User: The target is the MalT-like TPR region domain-containing protein from a Chloroflexota bacterium: MLEATINATLSSSTATPEMRLIAGSGLALISEQQSRGTSAQAQYAAMQIAQHTFAAFISGDRVLGLLAHTMGSLDQATGHFEDALAFCRKAGYRPELAWTCCDYADMLRERDADGDRAKATSLLDESLAISSELGMRPLMERVLSRREILGA

The starting binder is a 94-residue minibinder: MSLKGLRAFAALLLVFLIFQAVESGEVDVDDVDEVEDLVEKLSPEKLEELARLSFIKPDDDVSEEDRELINKISKAKDNFALDKKPPEFLKILR

Folding the sequences together gives this model.
């Protein structure tokens, strides 16, 4: 039902850029969490205006990072996740920072270039510290699962 | 029309977030009518404030109080992100 409302907004010719930003961010998060294959490339193209924004309590750069990761464009994903980290740290948006760290670590684990494993571990440690401090139980469980995969 | 559409979407998103943050309700929002009833209890001033906070542009000045509210809302929203079950956000829509 919410996803259907998001899709209707994205298909509407009268939706504003702000509404498309919010709907697109929601769709990307739902699709990533449920592993649903819609066209990540089309979503990525539509979401370019989200760079360096914070809409619906989500960093637009994190959304772009997730979409680029799904497309297999791992160097583009890296750039977007680094931008999201910088934005969240500067603004003090700690819950989104913690999520960005976790998502970025997932991408680095898949990329597996030199230094990526160590950076992924460092990002997961930061994510765990923030999520533990703030009592973000779903993120804490996700991070601990990721650390087990990397550490084991 | 764009502002009204934005407020409608933001109100829907914020009702789900407020519902979680209150922790008092076990209102099962399996249909849209129950969600709309919850939104009617929010003041217009509150809806406008939350809609404003849902769009932060680069270099906006954000007060400490507003940043704390943003982080509280963002933390509650993130409870929908955990895998293996429908996100808590989607459970509200069932």
């Amino acid at each position: 039902m919410l996803e259907a409302t998001i899709n209707a907004t994205l298909s509407s010719s009268t939706a504003t850029p702000e509404m498309r930003l919010i709907a697109g961010s929601g769709l990307a998060l739902i699709s990533e969490q449920q592993s649903r294959g819609t066209s990540a490339q089309a979503q990525y193209a539509a979401m370019q205006i989200a760079q360096h924004t914070f809409a619906a309590f989500i960093s637009g750069d994190r959304v772009l990072g997730l979409l680029a990761h799904t497309m297999g464009s791992l160097d583009q994903a890296t750039g977007h996740f680094e931008d999201a980290l910088a934005f969240c740290r500067k603004a003090g948006y700690r819950p989104e920072l913690a999520w960005t760290c976790c998502d970025y670590a997932d991408m680095l684990r898949e990329r597996d270039a030199d230094g990526d494993r160590a950076k992924a571990t460092s990002l997961l440690d930061e994510s765990l510290a923030i999520s533990s401090e703030l009592g973000m139980r779903p993120l804490m469980e996700r991070v601990l699962s990721r650390r087990e995969i990397l550490g084991a | 029309m764009s502002l009204k559409g934005l407020r409608a979407f933001a109100a829907l998103l914020l009702v789900f977030l407020i519902f979680q943050a209150v922790e008092s309700g076990e209102v099962d929002v399996d249909d849209v009518d129950e969600v709309e009833d919850l939104v009617e209890k929010l003041s217009p001033e509150k809806l406008e404030e939350l809609a404003r906070l849902s769009f932060i542009k680069p270099d906006d000045d954000v007060s400490e109080e507003d940043r704390e509210l943003i982080n509280k809302i963002s933390k509650a929203k993130d409870n929908f992100a955990l895998d293996k079950k429908p996100p808590e956000f989607l459970k509200i829509l069932r």

Where does it sit?

Model: Binder helices 1, 3 and 4 surround the target loop from His52 to Ile58. Helix 1 also meets target Met19 and Ile22, while helix 4 runs past Tyr93, Pro95 and Trp99. All structures and outcomes here are computed, with no experimental confirmation.

User: Each trial modifies the incumbent, the best design so far. In the model, does Leu6Met+Asp59Glu tighten or loosen the complex?

Model: Neither; the modelled complex is about as tight, so the starting binder stays. Neither position, in helix 1 and a loop respectively, touches the target steadily before or after.

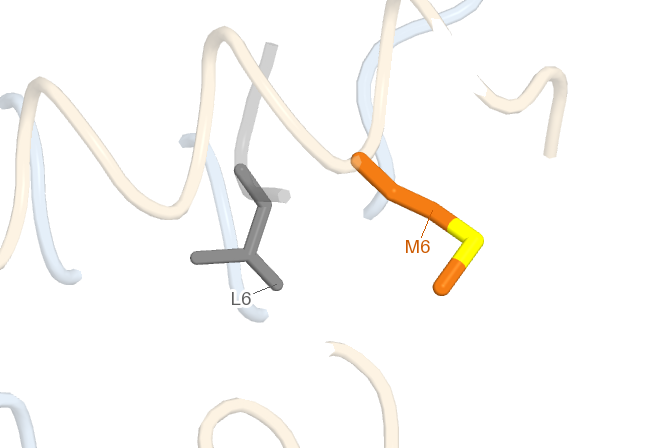
Leu6Met, with the old binder overlaid and no target residue near enough to draw; close-ups show old side chains gray, new ones orange and target residues blue. Here and below, any dashes link polar atoms that lie close in one sampled model; the text goes by what most predictions agree on, which may be fewer bonds.

User: How does Phe9Leu+Lys77Met+Asp78Asn change predicted binding?

Model: It leaves binding much as is, and is not kept. Binder Leu9 retains target Ile22 but loses Met19. In helix 4, Met77 settles against target Phe57, while Asn78 lacks aspartate's hydrogen bond to target Trp99. Gains and losses may cancel.

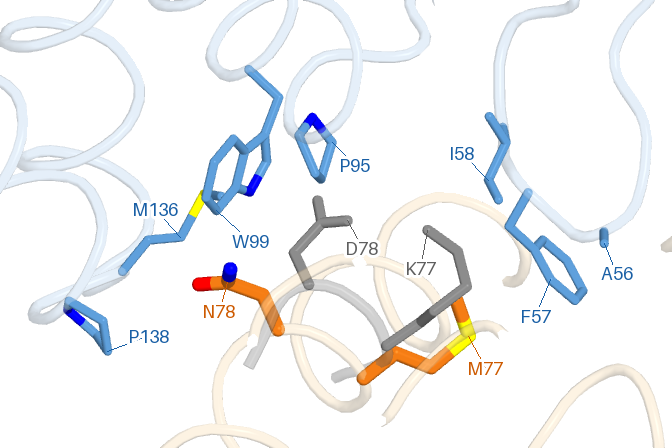
Asp78Asn and Lys77Met near target Phe57, Trp99 and Met136.

User: Is Ser74Thr+Asp78His expected to bind more tightly or more loosely than the incumbent?

Model: More tightly in the prediction, so it takes over. Like their predecessors, binder Thr74 rests on target Pro95, and His78 hydrogen-bonds to target Trp99 and packs against Met136. The larger side chains may fit more snugly, and binder Lys77 gains a hydrogen bond to target Phe57's backbone.

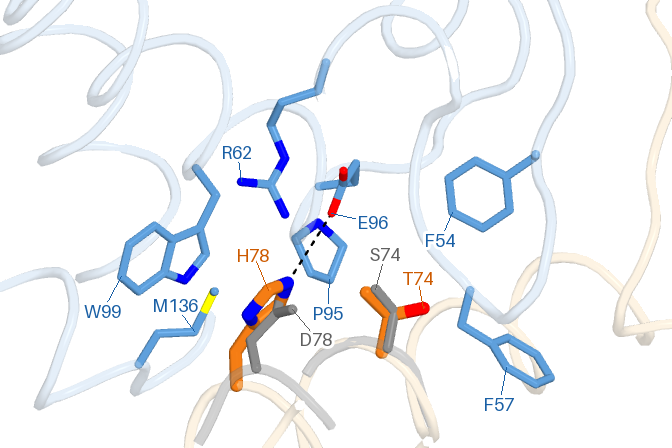
Asp78His and Ser74Thr near target Pro95, Glu96 and Trp99.

User: I'm considering ordering Leu50Ala+Phe55Leu. Is it predicted to bind better or worse?

Model: Worse; predicted binding drops, and the incumbent stays. Binder helix 3 loses a faint contact with target Phe57, and loop residue 55 keeps target Glu18 and Ala55 but loses Leu21. Either loss could matter.

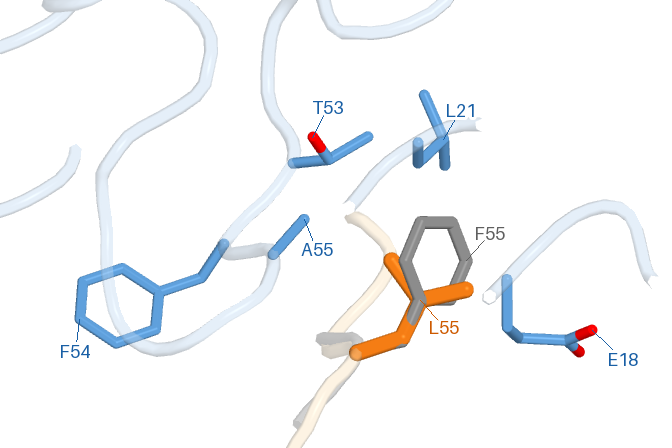
Phe55Leu near target Glu18, Leu21 and Ala55.

User: Does Val15Ile+Phe19Ala+Lys57Arg tighten or loosen the modelled complex?

Model: It tightens the modelled complex and becomes the incumbent. Binder Arg57 forms a salt bridge with target Glu18, where lysine only grazed His52. In helix 1, Ile15 packs against target Leu2, while Ala19 gives up phenylalanine's packing on Leu2 and Ile30. The credit cannot be divided.

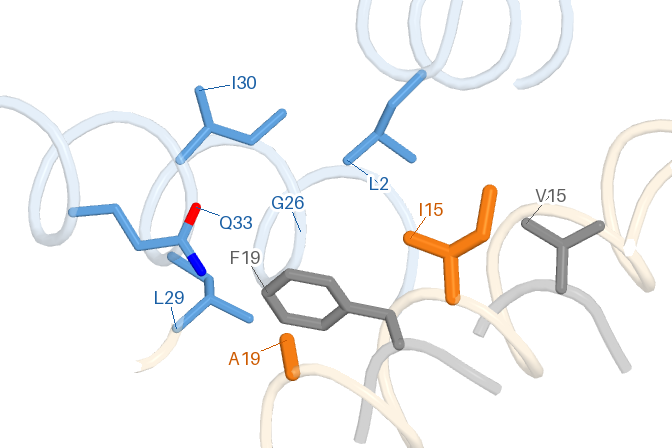
Phe19Ala and Val15Ile near target Leu2, Leu29 and Ile30.

User: What does Arg57Asn+His78Trp do to predicted binding?

Model: It erodes binding severely and is dropped. Short, neutral Asn57 forfeits the salt bridge to target Glu18. Binder Trp78 still packs against target Trp99 and Met136, but lacks histidine's hydrogen bonds to Glu96 and Trp99. Both polar losses plausibly hurt.

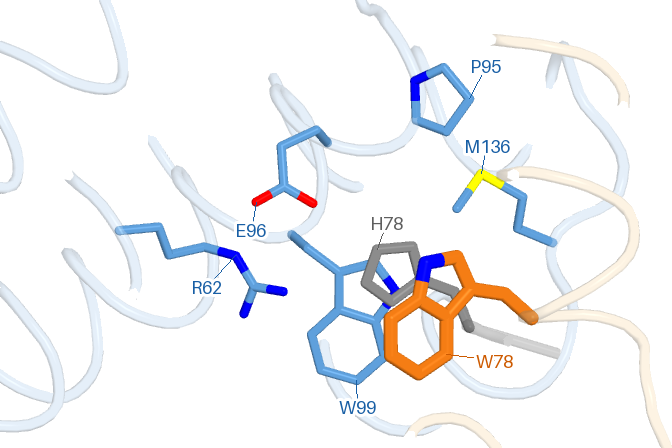
His78Trp near target Glu96, Trp99 and Met136.

User: Should Phe55Val+Ile73Val+Leu82Glu bind more tightly or more loosely?

Model: More tightly, the model predicts, and all three are carried forward. Binder Val55 keeps target Glu18 and Leu21, trading Thr53 and Ala55 for Ile22. Val73 still meets target Phe57, while Glu82 lets go of target Arg137 and Pro138. The smaller side chains may let the binder seat differently.

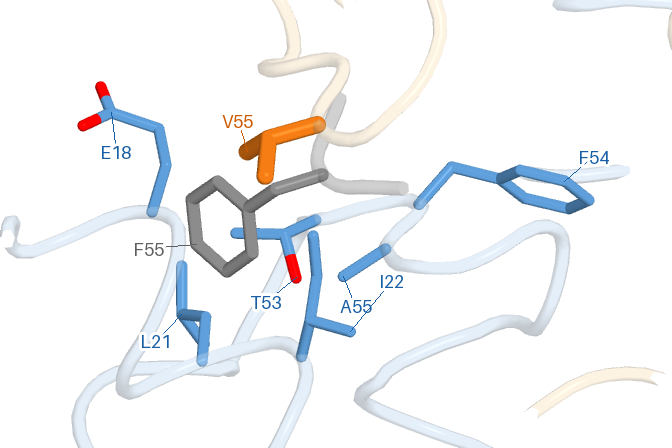
Phe55Val near target Glu18, Leu21 and Ile22.

User: If I order Phe16Ala+Leu17Arg+Glu34Arg, should I expect better or worse binding?

Model: Far worse, by prediction, so the incumbent stays. Charged Arg17 abandons leucine's hydrophobic contact with target Phe57, a likely cost. Binder residue 16 only brushes the target either way, and residue 34 in helix 2 makes no steady contact.

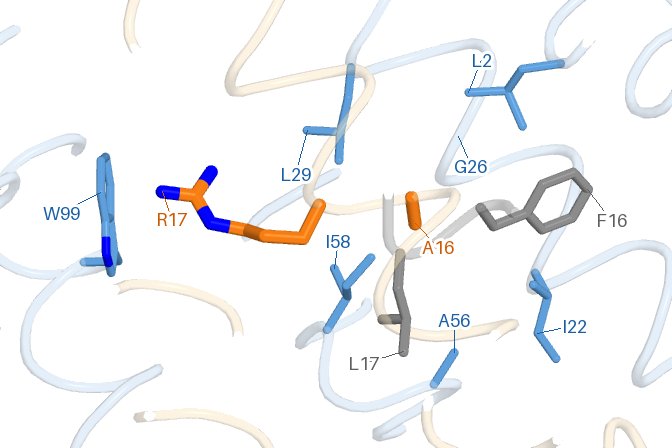
Phe16Ala and Leu17Arg near target Ile22, Gly26 and Ala56.

User: In the model, does Phe16Leu+Arg57Gln+Lys77Tyr tighten or loosen the complex?

Model: It loosens the modelled complex greatly and is discarded. Binder Leu16 gains packing on target Ile6, Ile22 and Gly26, but Tyr77 exchanges the hydrogen bond to target Phe57's backbone for contact with Ile58. Gln57 removes a charge near target Glu18, although this incumbent's arginine only grazes it.

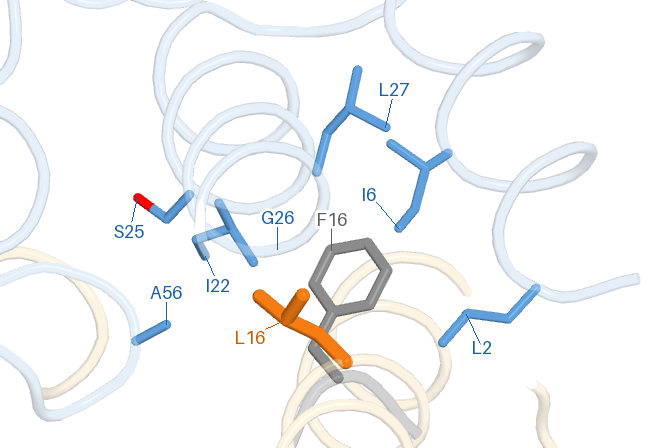
Phe16Leu near target Ile6, Ile22 and Gly26.

User: How does Phe16Tyr+Ala19Thr+Lys75Ile alter predicted binding?

Model: It erodes binding, so nothing is kept. Binder Tyr16 hydrogen-bonds to the backbone of target Ser25 and Gly26, and Thr19 packs against target Leu2. Ile75 in helix 4 adds packing but loses lysine's hydrogen bond to target Leu134's backbone. The added contacts evidently don't compensate.

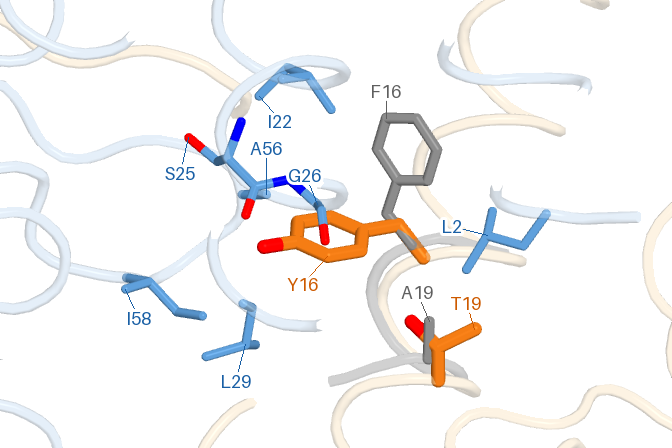
Phe16Tyr and Ala19Thr near target Leu2, Ser25 and Gly26.

User: Is Leu13Tyr+Val55Ile predicted to hold more tightly or more loosely than the incumbent?

Model: Much more loosely in the model, and it is set aside. Binder Tyr13 meets target Ala56 and Phe57 as leucine did, while Ile55 loses target Ile22. Binder Gln20 also loses its hydrogen bond to target Ala56's backbone, so the extra bulk may displace helix 1.

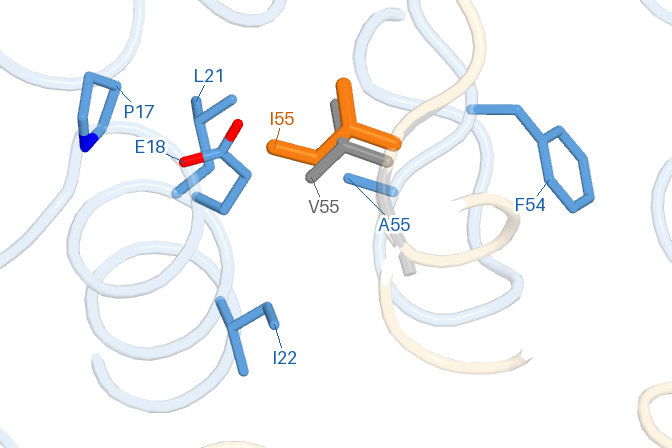
Val55Ile near target Glu18, Leu21 and Ile22.

User: Would Leu17Ile+Glu23Leu+Pro58Ala be a better or worse one to order?

Model: Worse; predicted binding drops, and the incumbent stays. Binder Ile17 keeps target Phe57, and Leu23 gains packing on target Gln33. Ala58 retains target Phe87 but loses His52, and removing proline may also slacken the binder loop.

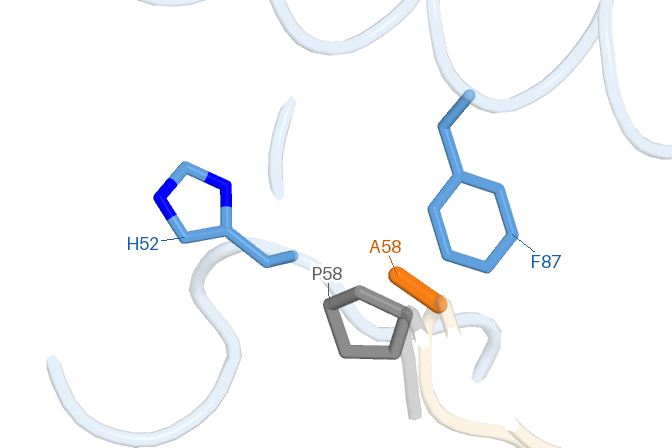
Pro58Ala near target His52 and Phe87.

User: Does Phe16Trp+Val55Ile+Lys77Arg tighten or loosen the computed complex?

Model: It loosens the computed complex and is not kept. Binder Trp16 spreads across target Ser25, Gly26 and Leu29, while Ile55 again loses target Ile22. Arg77 gains a salt bridge to target Glu96 but approaches the positive Arg62, which may offset it.

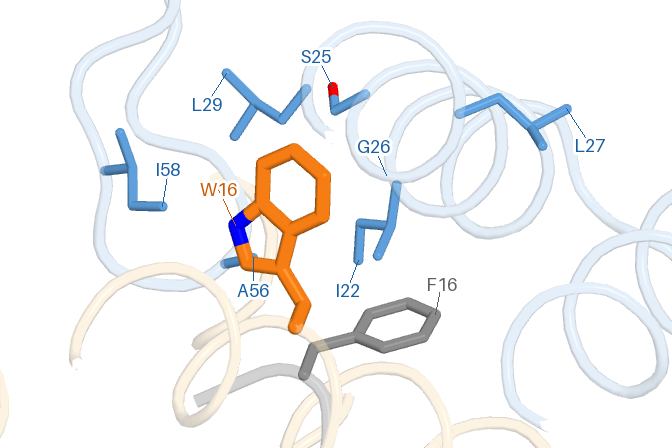
Phe16Trp near target Ser25, Gly26 and Leu29.

User: What is the predicted effect of Leu12Arg+Leu13Ile+Leu17Phe?

Model: It erodes binding severely and is dropped. The binder shifts, and none of these helix 1 positions keeps steady contact. Binder Leu13 and Leu17 both rested on target Phe57, so leucine's shape may matter there, though the new charge at 12 could contribute.

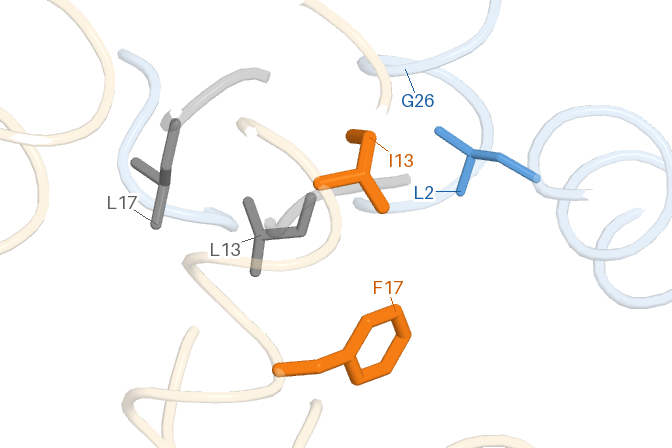
Leu13Ile and Leu17Phe near target Leu2 and Gly26, with the old binder overlaid on the new pose.

User: Should Glu23Arg+Ile70Val+Asn79Tyr bind more tightly or more loosely?

Model: More loosely, by prediction, so the incumbent stays. Binder Arg23 packs against target Gln33 but brings a like charge near Arg142. Val70 meets target Phe54, Phe57 and Tyr93 with less bulk than isoleucine. Tyr79 trades a hydrogen bond to target Gly135's backbone for packing on Arg137 and Pro138. Any could cost something.

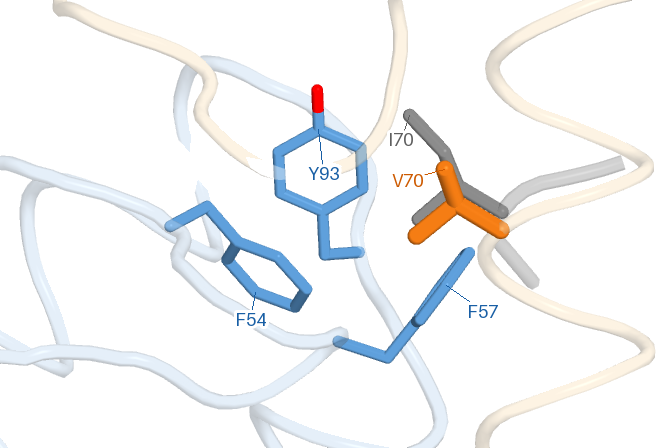
Ile70Val near target Phe54, Phe57 and Tyr93.

User: Before I order Phe16Met+Val55Glu+Val62Thr, is it modelled as better or worse?

Model: Far worse; predicted binding falls, and it is discarded. Binder Glu55 replaces hydrophobic packing with a negative charge beside target Glu18, probably a repulsion, and the binder shifts. Met16 gains packing on target Ile6, Ile22 and Gly26, while loop residue 62 still just grazes target Tyr93.

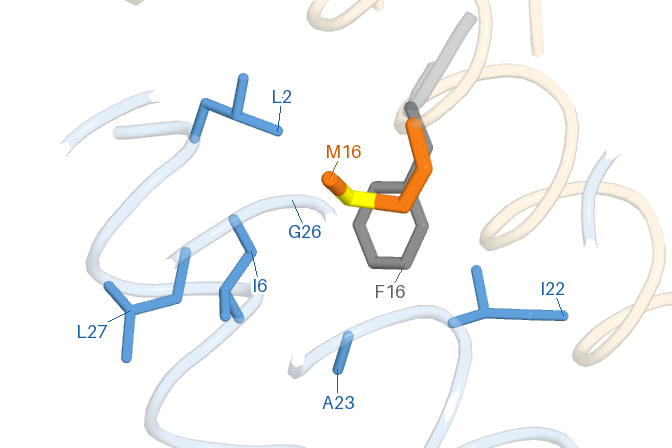
Phe16Met near target Ile6, Ile22 and Gly26.

User: In the model, does Ile70Trp+His78Met tighten or loosen the complex?

Model: It loosens the modelled complex greatly and is not kept. Binder Met78 preserves packing but loses histidine's hydrogen bonds to target Glu96 and Trp99. Trp70 keeps isoleucine's aromatic partners and reaches target Glu96, but may crowd them.

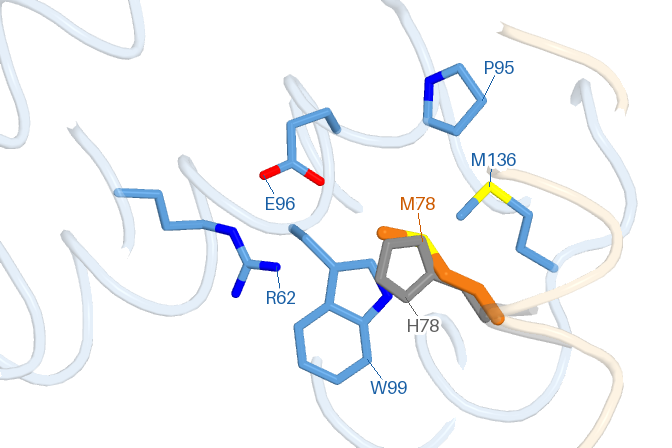
His78Met near target Pro95, Glu96 and Trp99.

User: How does Phe16Ser+Asp33Met change predicted binding?

Model: It boosts binding and becomes the incumbent. Where phenylalanine only brushed target Ile22, binder Ser16 packs against it and hydrogen-bonds to its backbone. Binder Leu12 and Leu13 gain target Met19 and Ile22 respectively, suggesting helix 1 sits closer. Residue 33 in helix 2 has no steady contact either way, so serine is the likelier cause, though it is not tested alone.

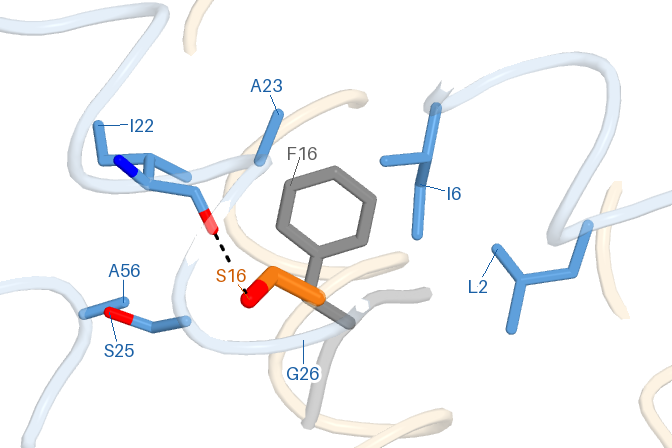
Phe16Ser near target Ile22, Ser25 and Gly26.

User: Which design is best overall?

Model: This last incumbent, predicted to bind far better than the start, with a confidently modelled interface: MSLKGLRAFAALLLISLIAQAVESGEVDVDDVMEVEDLVEKLSPEKLEELARLSVIRPDDDVSEEDRELINKVTKAKHNFAEDKKPPEFLKILR

It carries Val15Ile+Phe16Ser+Phe19Ala+Asp33Met+Phe55Val+Lys57Arg+Ile73Val+Ser74Thr+Asp78His+Leu82Glu.

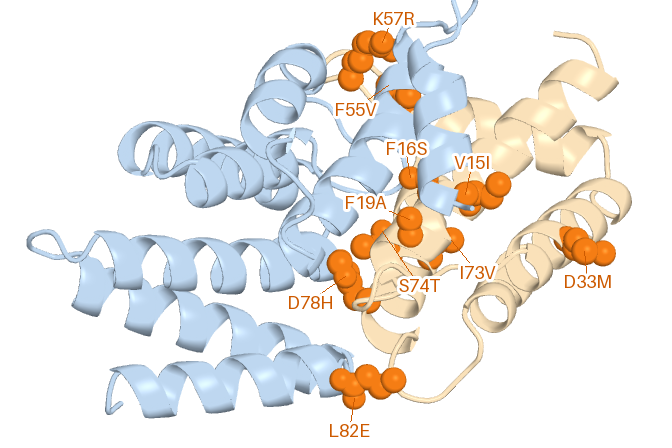
The final complex, with the target pale blue, the binder pale orange and side chains that differ from the start as orange spheres.

User: What does this target want from a binder?

Model: The predictions favor medium-sized aliphatic side chains around target Phe57, supplied by binder Leu13, Leu17, Ile70 and Val73. Binder Ser54 and Ile56 hold that target loop through backbone-to-backbone hydrogen bonds, helped by bonds from Gln20 and Lys77.

Near target Ile22 and Glu18, they favor a small hydrogen-bonding residue at binder position 16, compact hydrophobic valine at 55 and positively charged arginine at 57. Along helix 4, they favor Thr74 against target Pro95, His78 bonding to target Glu96 and Trp99, and Lys75 bonding to target Leu134's backbone.

They disfavor like charges facing each other, extra bulk at binder positions 13 and 70, large side chains at 16, and trading hydrogen bonds for hydrophobic packing. Since every trial combines replacements, these preferences for individual positions remain inferences.